A nanobody against an ArpU family phage regulator

A lone histidine sits among the charged and aliphatic side chains of a mostly helical site on the target, an ArpU family phage transcriptional regulator from Erysipelotrichales. The binder is a 122-residue nanobody. All structures and binding effects here are computed, not measured.

Target sequence: MKGTNTLTFKQKQAVVKSLFKQYHRAKLRLYCLENMNYYPQVSTSVIKETKNQYKKSMAERLNSGIEDKDELKSLISSFEMIIKALSHDSQLIIVNEYVEQKENEWWVDYYSRATYYRLKTRALEEFLFYVNVY

Starting nanobody: EVQLVESGGRLVRTGGSLRLSCAASGFKSYTRYIGWFRQAPGKEREVVAAIDVDDGSTWHADSVKGRFTISRDNAKNTVYLQMNSLKPEDTAVYYCAAGVGDPRREKYYNYWGQGTQVTVSS

Co-folded model of the target and the binder:
Amino acid sequence: MKGTNTLTFKQKQAVVKSLFKQYHRAKLRLYCLENMNYYPQVSTSVIKETKNQYKKSMAERLNSGIEDKDELKSLISSFEMIIKALSHDSQLIIVNEYVEQKENEWWVDYYSRATYYRLKTRALEEFLFYVNVY
Amino acid sequence: EVQLVESGGRLVRTGGSLRLSCAASGFKSYTRYIGWFRQAPGKEREVVAAIDVDDGSTWHADSVKGRFTISRDNAKNTVYLQMNSLKPEDTAVYYCAAGVGDPRREKYYNYWGQGTQVTVSS
């Protein structure tokens, strides 16, 4: 297991933010591919390289620049399955901050500041754990 | 995008029955629960029932248990609230909502319909 427990809070945030940037990129690419009337097709040569990378970790698949429609669906589904595996407060924090990208103070009606940061740290740790094993 | 559209709200007599429908589209694969909420005039919105979209298990609030039943038709992506033995106290705007986490708490619902009015007359 990677030493994700040794990362600072800022480092964990940066890694998770980067992962969700790729998640949103994958969703946009899939949307464009499914609406072919509005978007030119991507070269098949890129798709060949991606297909040779079966059995790679989720992080490696995200960084490889997946262009195949079925692989994009699989990658997106993996993220969303990980979200379902999180504890209840972790699901809420991850969805609101990284999927829905709500305003910075969305949590003030639900948590004290101390509780929020403790739960956010847990949410980042849980998410990174599943990314590394999944 | 997730869209939830309620229908079926109307005026009914005390003791009557009514079925509400919630048509869901754009459903996110990480969404775990669909719930029915209600808000009577001047009162806080409260959850009345919820269904787990993965395993079909249900939960009902004590105030409606035995009278209301939540169910889902997977083929139509539609969730229902069957309301029997209606009372004037059931008068409210009913909302369908989808969420993650704990189905019994409003904060875990990220997507909401526009609401459908149910009025129970004496």

Numbering runs sequentially along each chain and follows no antibody scheme. At the start, the binder's CDR1 loop lies against target Glu80, Ile83, Lys84, Val95 and Val99. CDR2 reaches target Lys84, and CDR3 covers the histidine, His88, and its neighbors. Each step modifies the current lead, the best design so far.

Step 1 puts threonine in place of Ser29, histidine in place of Tyr30 and methionine in place of Asp102, and predicted binding weakens sharply. In the lead, Ser29 hydrogen-bonds to target Glu80 and Lys84, Tyr30 rests against target Glu80, Ile83, Val95 and Val99, and Asp102 meets target His88. The variant cannot be placed reliably. Histidine may be too polar for that largely hydrophobic patch, but its effect is not isolated.

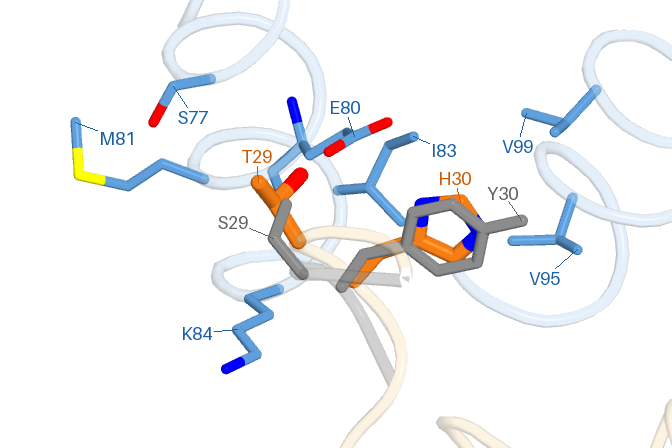
Histidine in place of Tyr30 and threonine in place of Ser29 (old side chains gray, new orange), with target Glu80, Ile83 and Val95 in blue. These views use one predicted model apiece and draw its polar contacts as dashes; the text counts only contacts that most of the models share.

In step 2, leucine in place of Lys107 is expected to weaken binding. The lysine forms a salt bridge with target Asp89 and lies along target Leu92 and Tyr110. The variant has no dependable pose. Leucine offers hydrocarbon without charge, so the lost salt bridge is the likely cost.

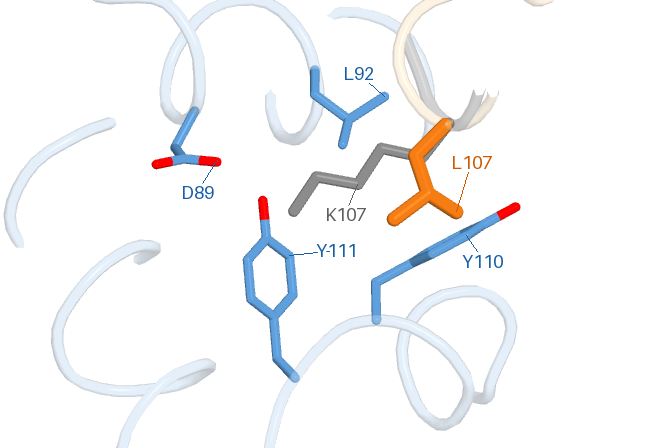
Leucine in place of Lys107, overlaid on the earlier pose beside target Asp89, Leu92 and Tyr110.

Step 3 brings serine in place of Asp54, glycine in place of Asp102 and phenylalanine in place of Tyr108, which would seem to leave modelled affinity far lower. The set removes the charge that pairs Asp54 with target Lys84, the Asp102 side chain against target His88, and the hydroxyl that Tyr108 offers target Asp89. No clear binding mode emerges, and any of these losses could be responsible.

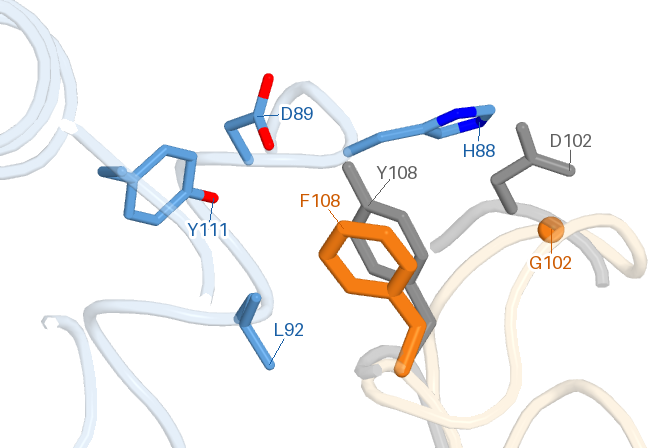
Phenylalanine in place of Tyr108 and glycine in place of Asp102, overlaid near target His88, Asp89 and Leu92.

For step 4, with isoleucine in place of Thr31, tyrosine in place of Arg32 and alanine in place of Asn110, the takeaway is that predicted binding deteriorates greatly. Thr31 and Arg32 only graze target Lys84, while Asn110 hydrogen-bonds to target Asn96. Alanine's side chain cannot make that bond, but the new contacts are uncertain and the cause stays open.

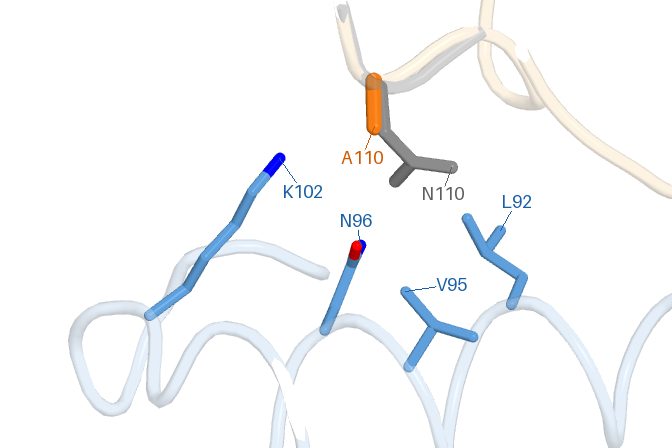
Alanine in place of Asn110, overlaid near target Val95, Asn96 and Lys102.

In step 5, glutamine in place of Gly101 reduces computed target engagement relative to the current lead. The glycine makes a backbone hydrogen bond to target Gln91, and the variant finds no convincing pose. Glycine allows tight turns and close approach, so a side chain here may crowd the target or distort CDR3.

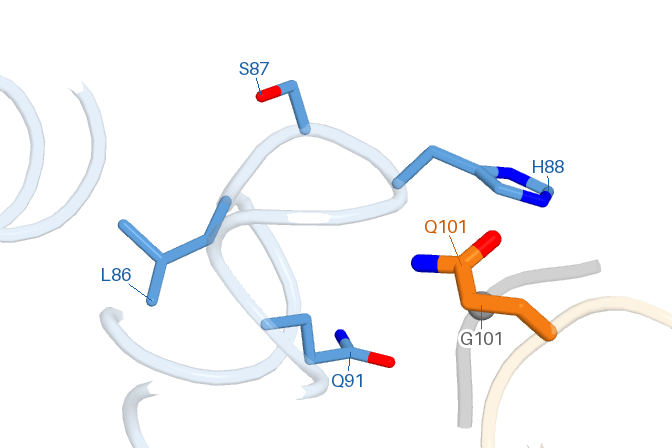
Glutamine in place of Gly101, with target Ser87, His88 and Gln91.

Predicted binding deteriorates after step 6, which puts isoleucine in place of Tyr30, serine in place of Asp102 and isoleucine in place of Lys107. The binder gives up the ring against target Ile83 and Val95, the aspartate beside target His88 and the charge facing target Asp89. Its placement is unresolved, though the result agrees with step 2. The starting design remains the lead.

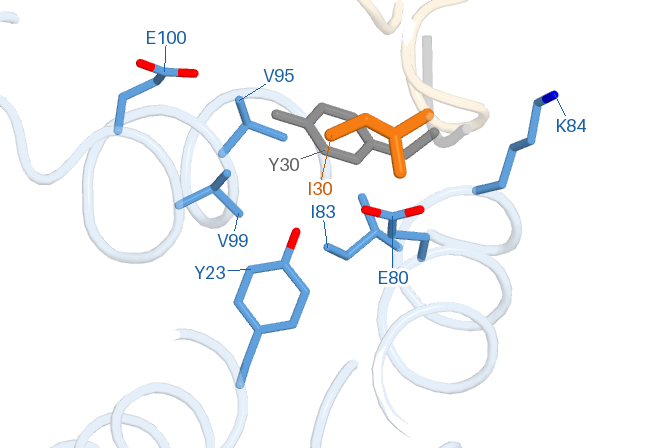
Isoleucine in place of Tyr30, with target Glu80, Ile83, Val95 and Val99.

With phenylalanine in place of Tyr30 in step 7, predicted binding improves. The ring stays against target Glu80 and Ile83 and trades Val95 and Val99 for Lys84. Binder Ser29 switches its hydrogen bonding from target Glu80 and Lys84 to Glu100, binder Val100 reaches target Val95, and the charge of binder Lys28 no longer sits close to target Lys27. Shedding the hydroxyl may let the ring and its loop settle more comfortably. This variant becomes the current lead.

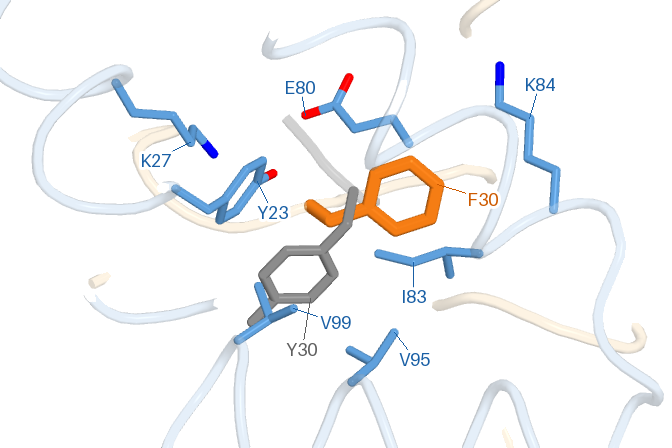
Phenylalanine in place of Tyr30, with the old binder overlaid on the new pose near target Glu80, Ile83 and Lys84.

In step 8, arginine in place of Ser29 is expected to weaken binding severely. The serine hydrogen-bonds to target Glu100, and the variant yields no trustworthy complex. Although nearby glutamates could welcome a positive charge, arginine is probably too large for this spot.

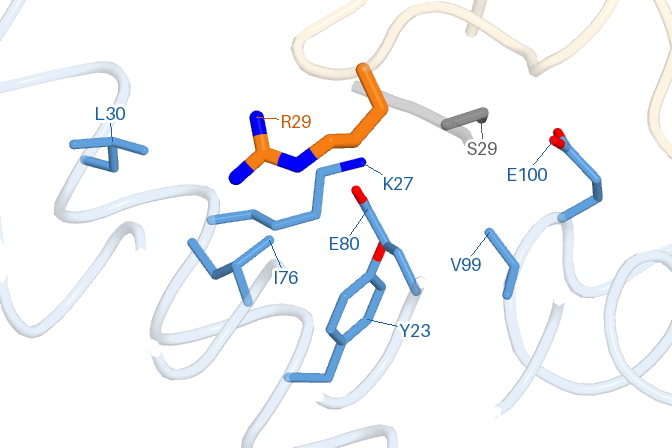
Arginine in place of Ser29, overlaid near target Lys27, Glu80 and Glu100.

In step 9, threonine in place of Ile34 would seem to leave computed affinity lower. Neither residue keeps a contact with the target, yet the interface shifts. Binder Ser29 returns to target Glu80 and Lys84, and binder Lys28 again nears the like charge of target Lys27. Binder Val100 loses target Val95, and Gly101 loses its bond to target Gln91. Ile34 probably supports the loops from within the fold, and it is retained.

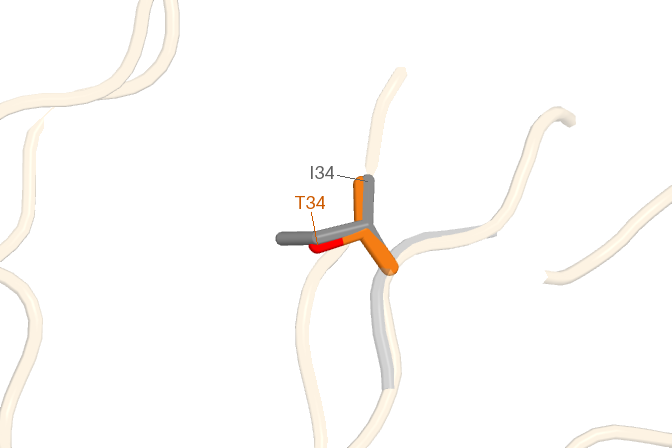
Threonine in place of Ile34, with no target residue near enough to draw.

Step 10 puts tyrosine in place of Phe30, glycine in place of Arg32 and valine in place of Asn110, and the upshot is much poorer predicted binding. In the lead, Phe30 and Arg32 both lean on target Lys84, while Asn110 bonds to target Asn96 and touches target Lys102. The new arrangement is undetermined. Undoing step 7 probably contributes, and glycine may loosen CDR1.

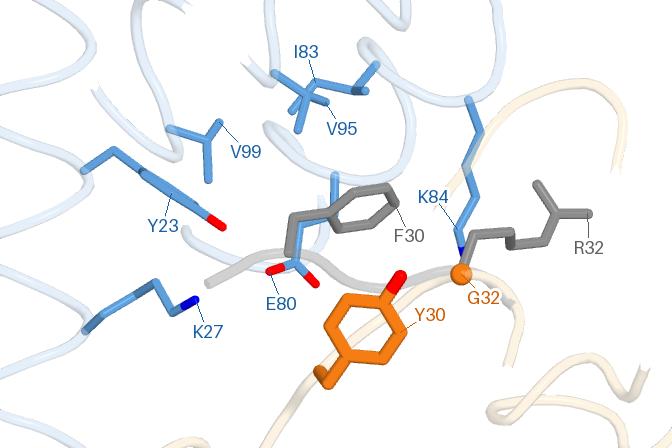
Tyrosine in place of Phe30 and glycine in place of Arg32, overlaid near target Glu80, Ile83 and Lys84.

In step 11, histidine in place of Phe30, tryptophan in place of Arg32 and asparagine in place of Val100 greatly reduce modelled engagement. Polar groups replace the ring against target Ile83 and the valine against target Gln91 and Val95, while a bulky ring replaces the arginine beside target Lys84. Lost hydrophobic contact is a plausible cause, with no reliable pose to confirm it.

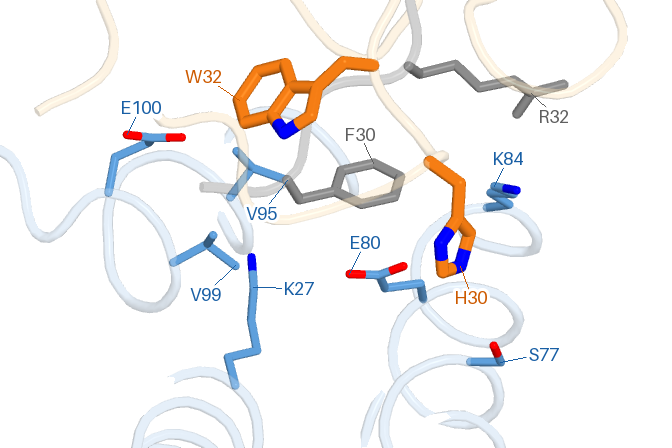
Histidine in place of Phe30 and tryptophan in place of Arg32, overlaid near target Glu80, Lys84 and Val95.

After serine in place of Asp102 in step 12, predicted binding declines. The aspartate sits against target His88, which the shorter serine only brushes. Aspartate's reach, and perhaps its charge, seems to suit the histidine better, so the lead keeps it.

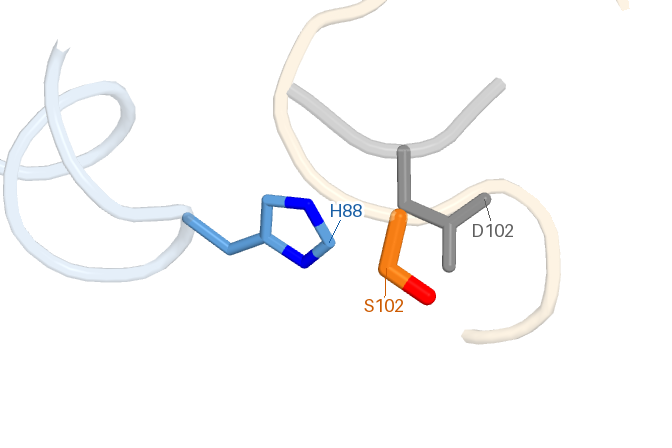
Serine in place of Asp102, beside target His88.

With glutamine in place of Lys28, arginine in place of Phe30 and leucine in place of Asp102 in step 13, computed binding falls steeply. In the lead, Lys28 makes a backbone hydrogen bond to target Lys27, Phe30 covers target Ile83, and Asp102 meets target His88. The variant's contacts cannot be assigned. A charge at the ring's hydrophobic seat is one suspect among the three.

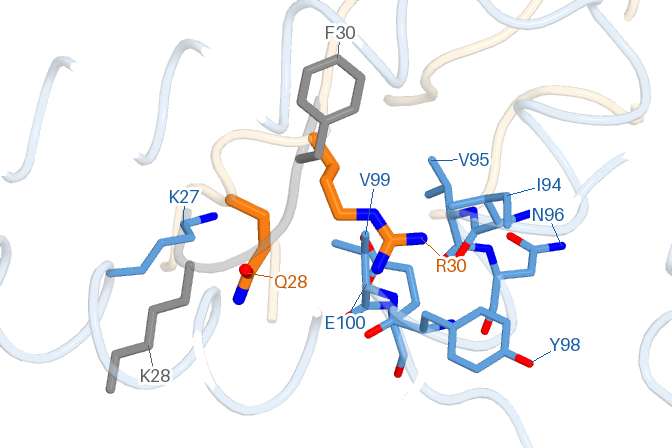
Arginine in place of Phe30 and glutamine in place of Lys28, overlaid near target Lys27, Val95, Val99 and Glu100.

In step 14, threonine in place of Ser29 is expected to leave binding about as it is. Threonine keeps the hydrogen bond to target Glu100 and adds some packing against it. The extra methyl group appears tolerated, but the lead is unchanged.

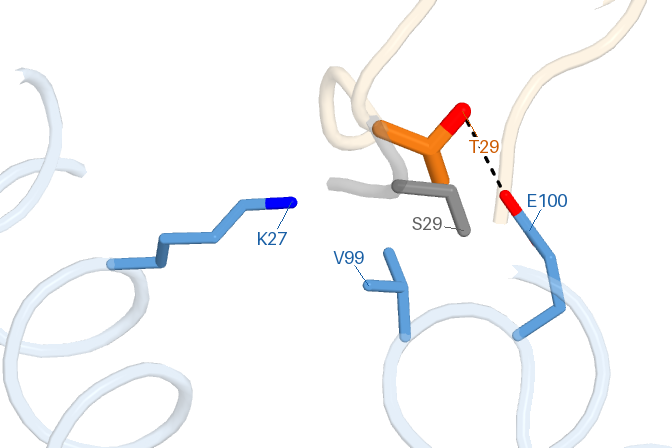
Threonine in place of Ser29, with target Lys27, Val99 and Glu100.

Step 15 combines threonine in place of Ser29, arginine in place of Glu106 and valine in place of Asn110, which would seem to leave predicted affinity higher. Thr29 now bonds to target Glu80 through backbone and side chain, leaving Glu100. Position 110 exchanges target Asn96 and Lys102 for hydrophobic contact with Val95, while position 106 has no lasting contact before or after. The gain comes even though binder Val100 loses target Val95, binder Asp102 loses target His88, and binder Lys28 nears target Lys27 again. No single replacement can be credited, and all three enter the current lead.

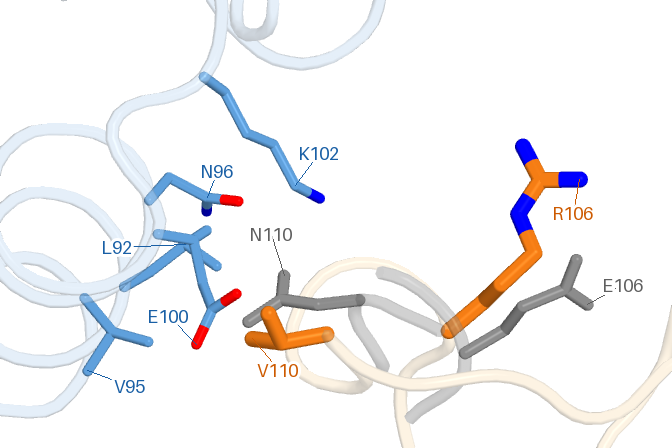
Valine in place of Asn110 and arginine in place of Glu106, with target Leu92, Val95 and Asn96.

For step 16, with tyrosine in place of Lys28, isoleucine in place of Thr31 and proline in place of Arg105, the takeaway is a large improvement in predicted binding. Tyr28 keeps the lysine's packing against target Glu80 and Val99, removes the like charge beside target Lys27, and hydrogen-bonds to target Lys27 and Glu100. Binder Thr29 gains packing against target Glu80 and a backbone bond to target Lys84. Positions 31 and 105 hold no steady contact in either design, so tyrosine is the likeliest contributor, though their effects on loop shape cannot be excluded. All three are kept.

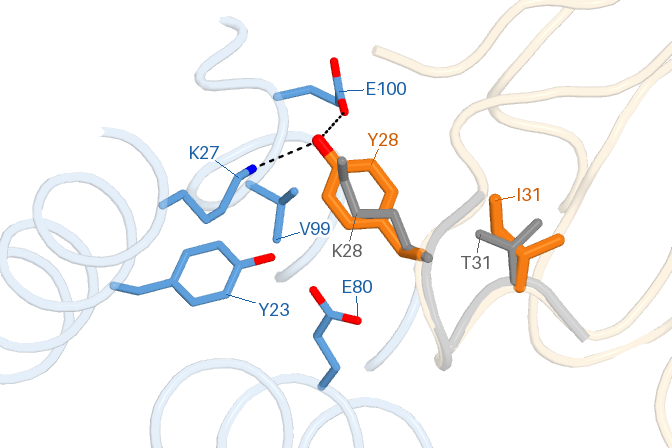
Tyrosine in place of Lys28 and isoleucine in place of Thr31, with target Lys27, Glu80, Val99 and Glu100.

The best design overall comes from step 16 and carries Tyr28, Thr29, Phe30, Ile31, Pro105, Arg106 and Val110. It is predicted to bind far better than the start, and its interface is modelled with confidence.

Final nanobody: EVQLVESGGRLVRTGGSLRLSCAASGFYTFIRYIGWFRQAPGKEREVVAAIDVDDGSTWHADSVKGRFTISRDNAKNTVYLQMNSLKPEDTAVYYCAAGVGDPRPRKYYVYWGQGTQVTVSS

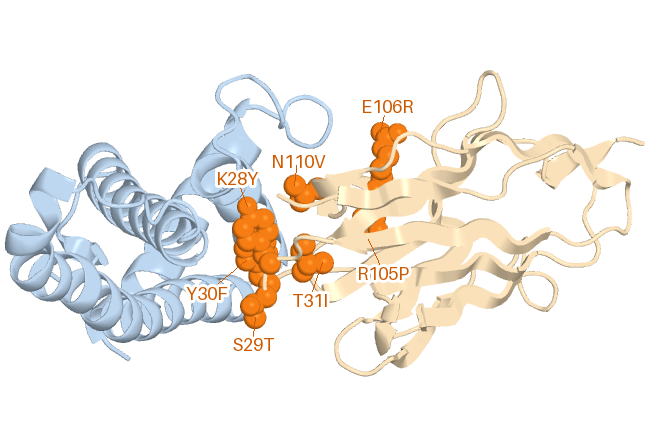
The whole final complex, with the target pale blue, the binder pale orange and side chains that differ from the start as orange spheres.

In CDR1, the predictions favor a small hydroxyl-bearing residue between two aromatic rings. Binder position 28 does well with tyrosine, which links target Lys27 and Glu100 without charge repulsion. Position 29 takes serine or threonine to bond with a target glutamate. Position 30 prefers phenylalanine, which in the final model covers target Glu80, Ile83, Lys84, Val95 and Val99.

Elsewhere, the favored design pairs binder Asp54 with target Lys84, and binder Lys107 and Tyr108 with target Asp89 and Leu92. Binder Gly101 brings the backbone up to target His88 and Gln91, valines at 100 and 110 meet target Gln91 and Val95, and binder Tyr111, never varied, bonds to target Glu100.

The single replacements argue against arginine at binder position 29, threonine at 34, glutamine at 101, serine at 102 and leucine at 107. Polar or charged residues at 30 also look unfavorable, though histidine and arginine appear there only in combinations. Overall, the predictions favor keeping the salt bridges, covering the hydrophobic patch and leaving side chains small where the loops run close to the target.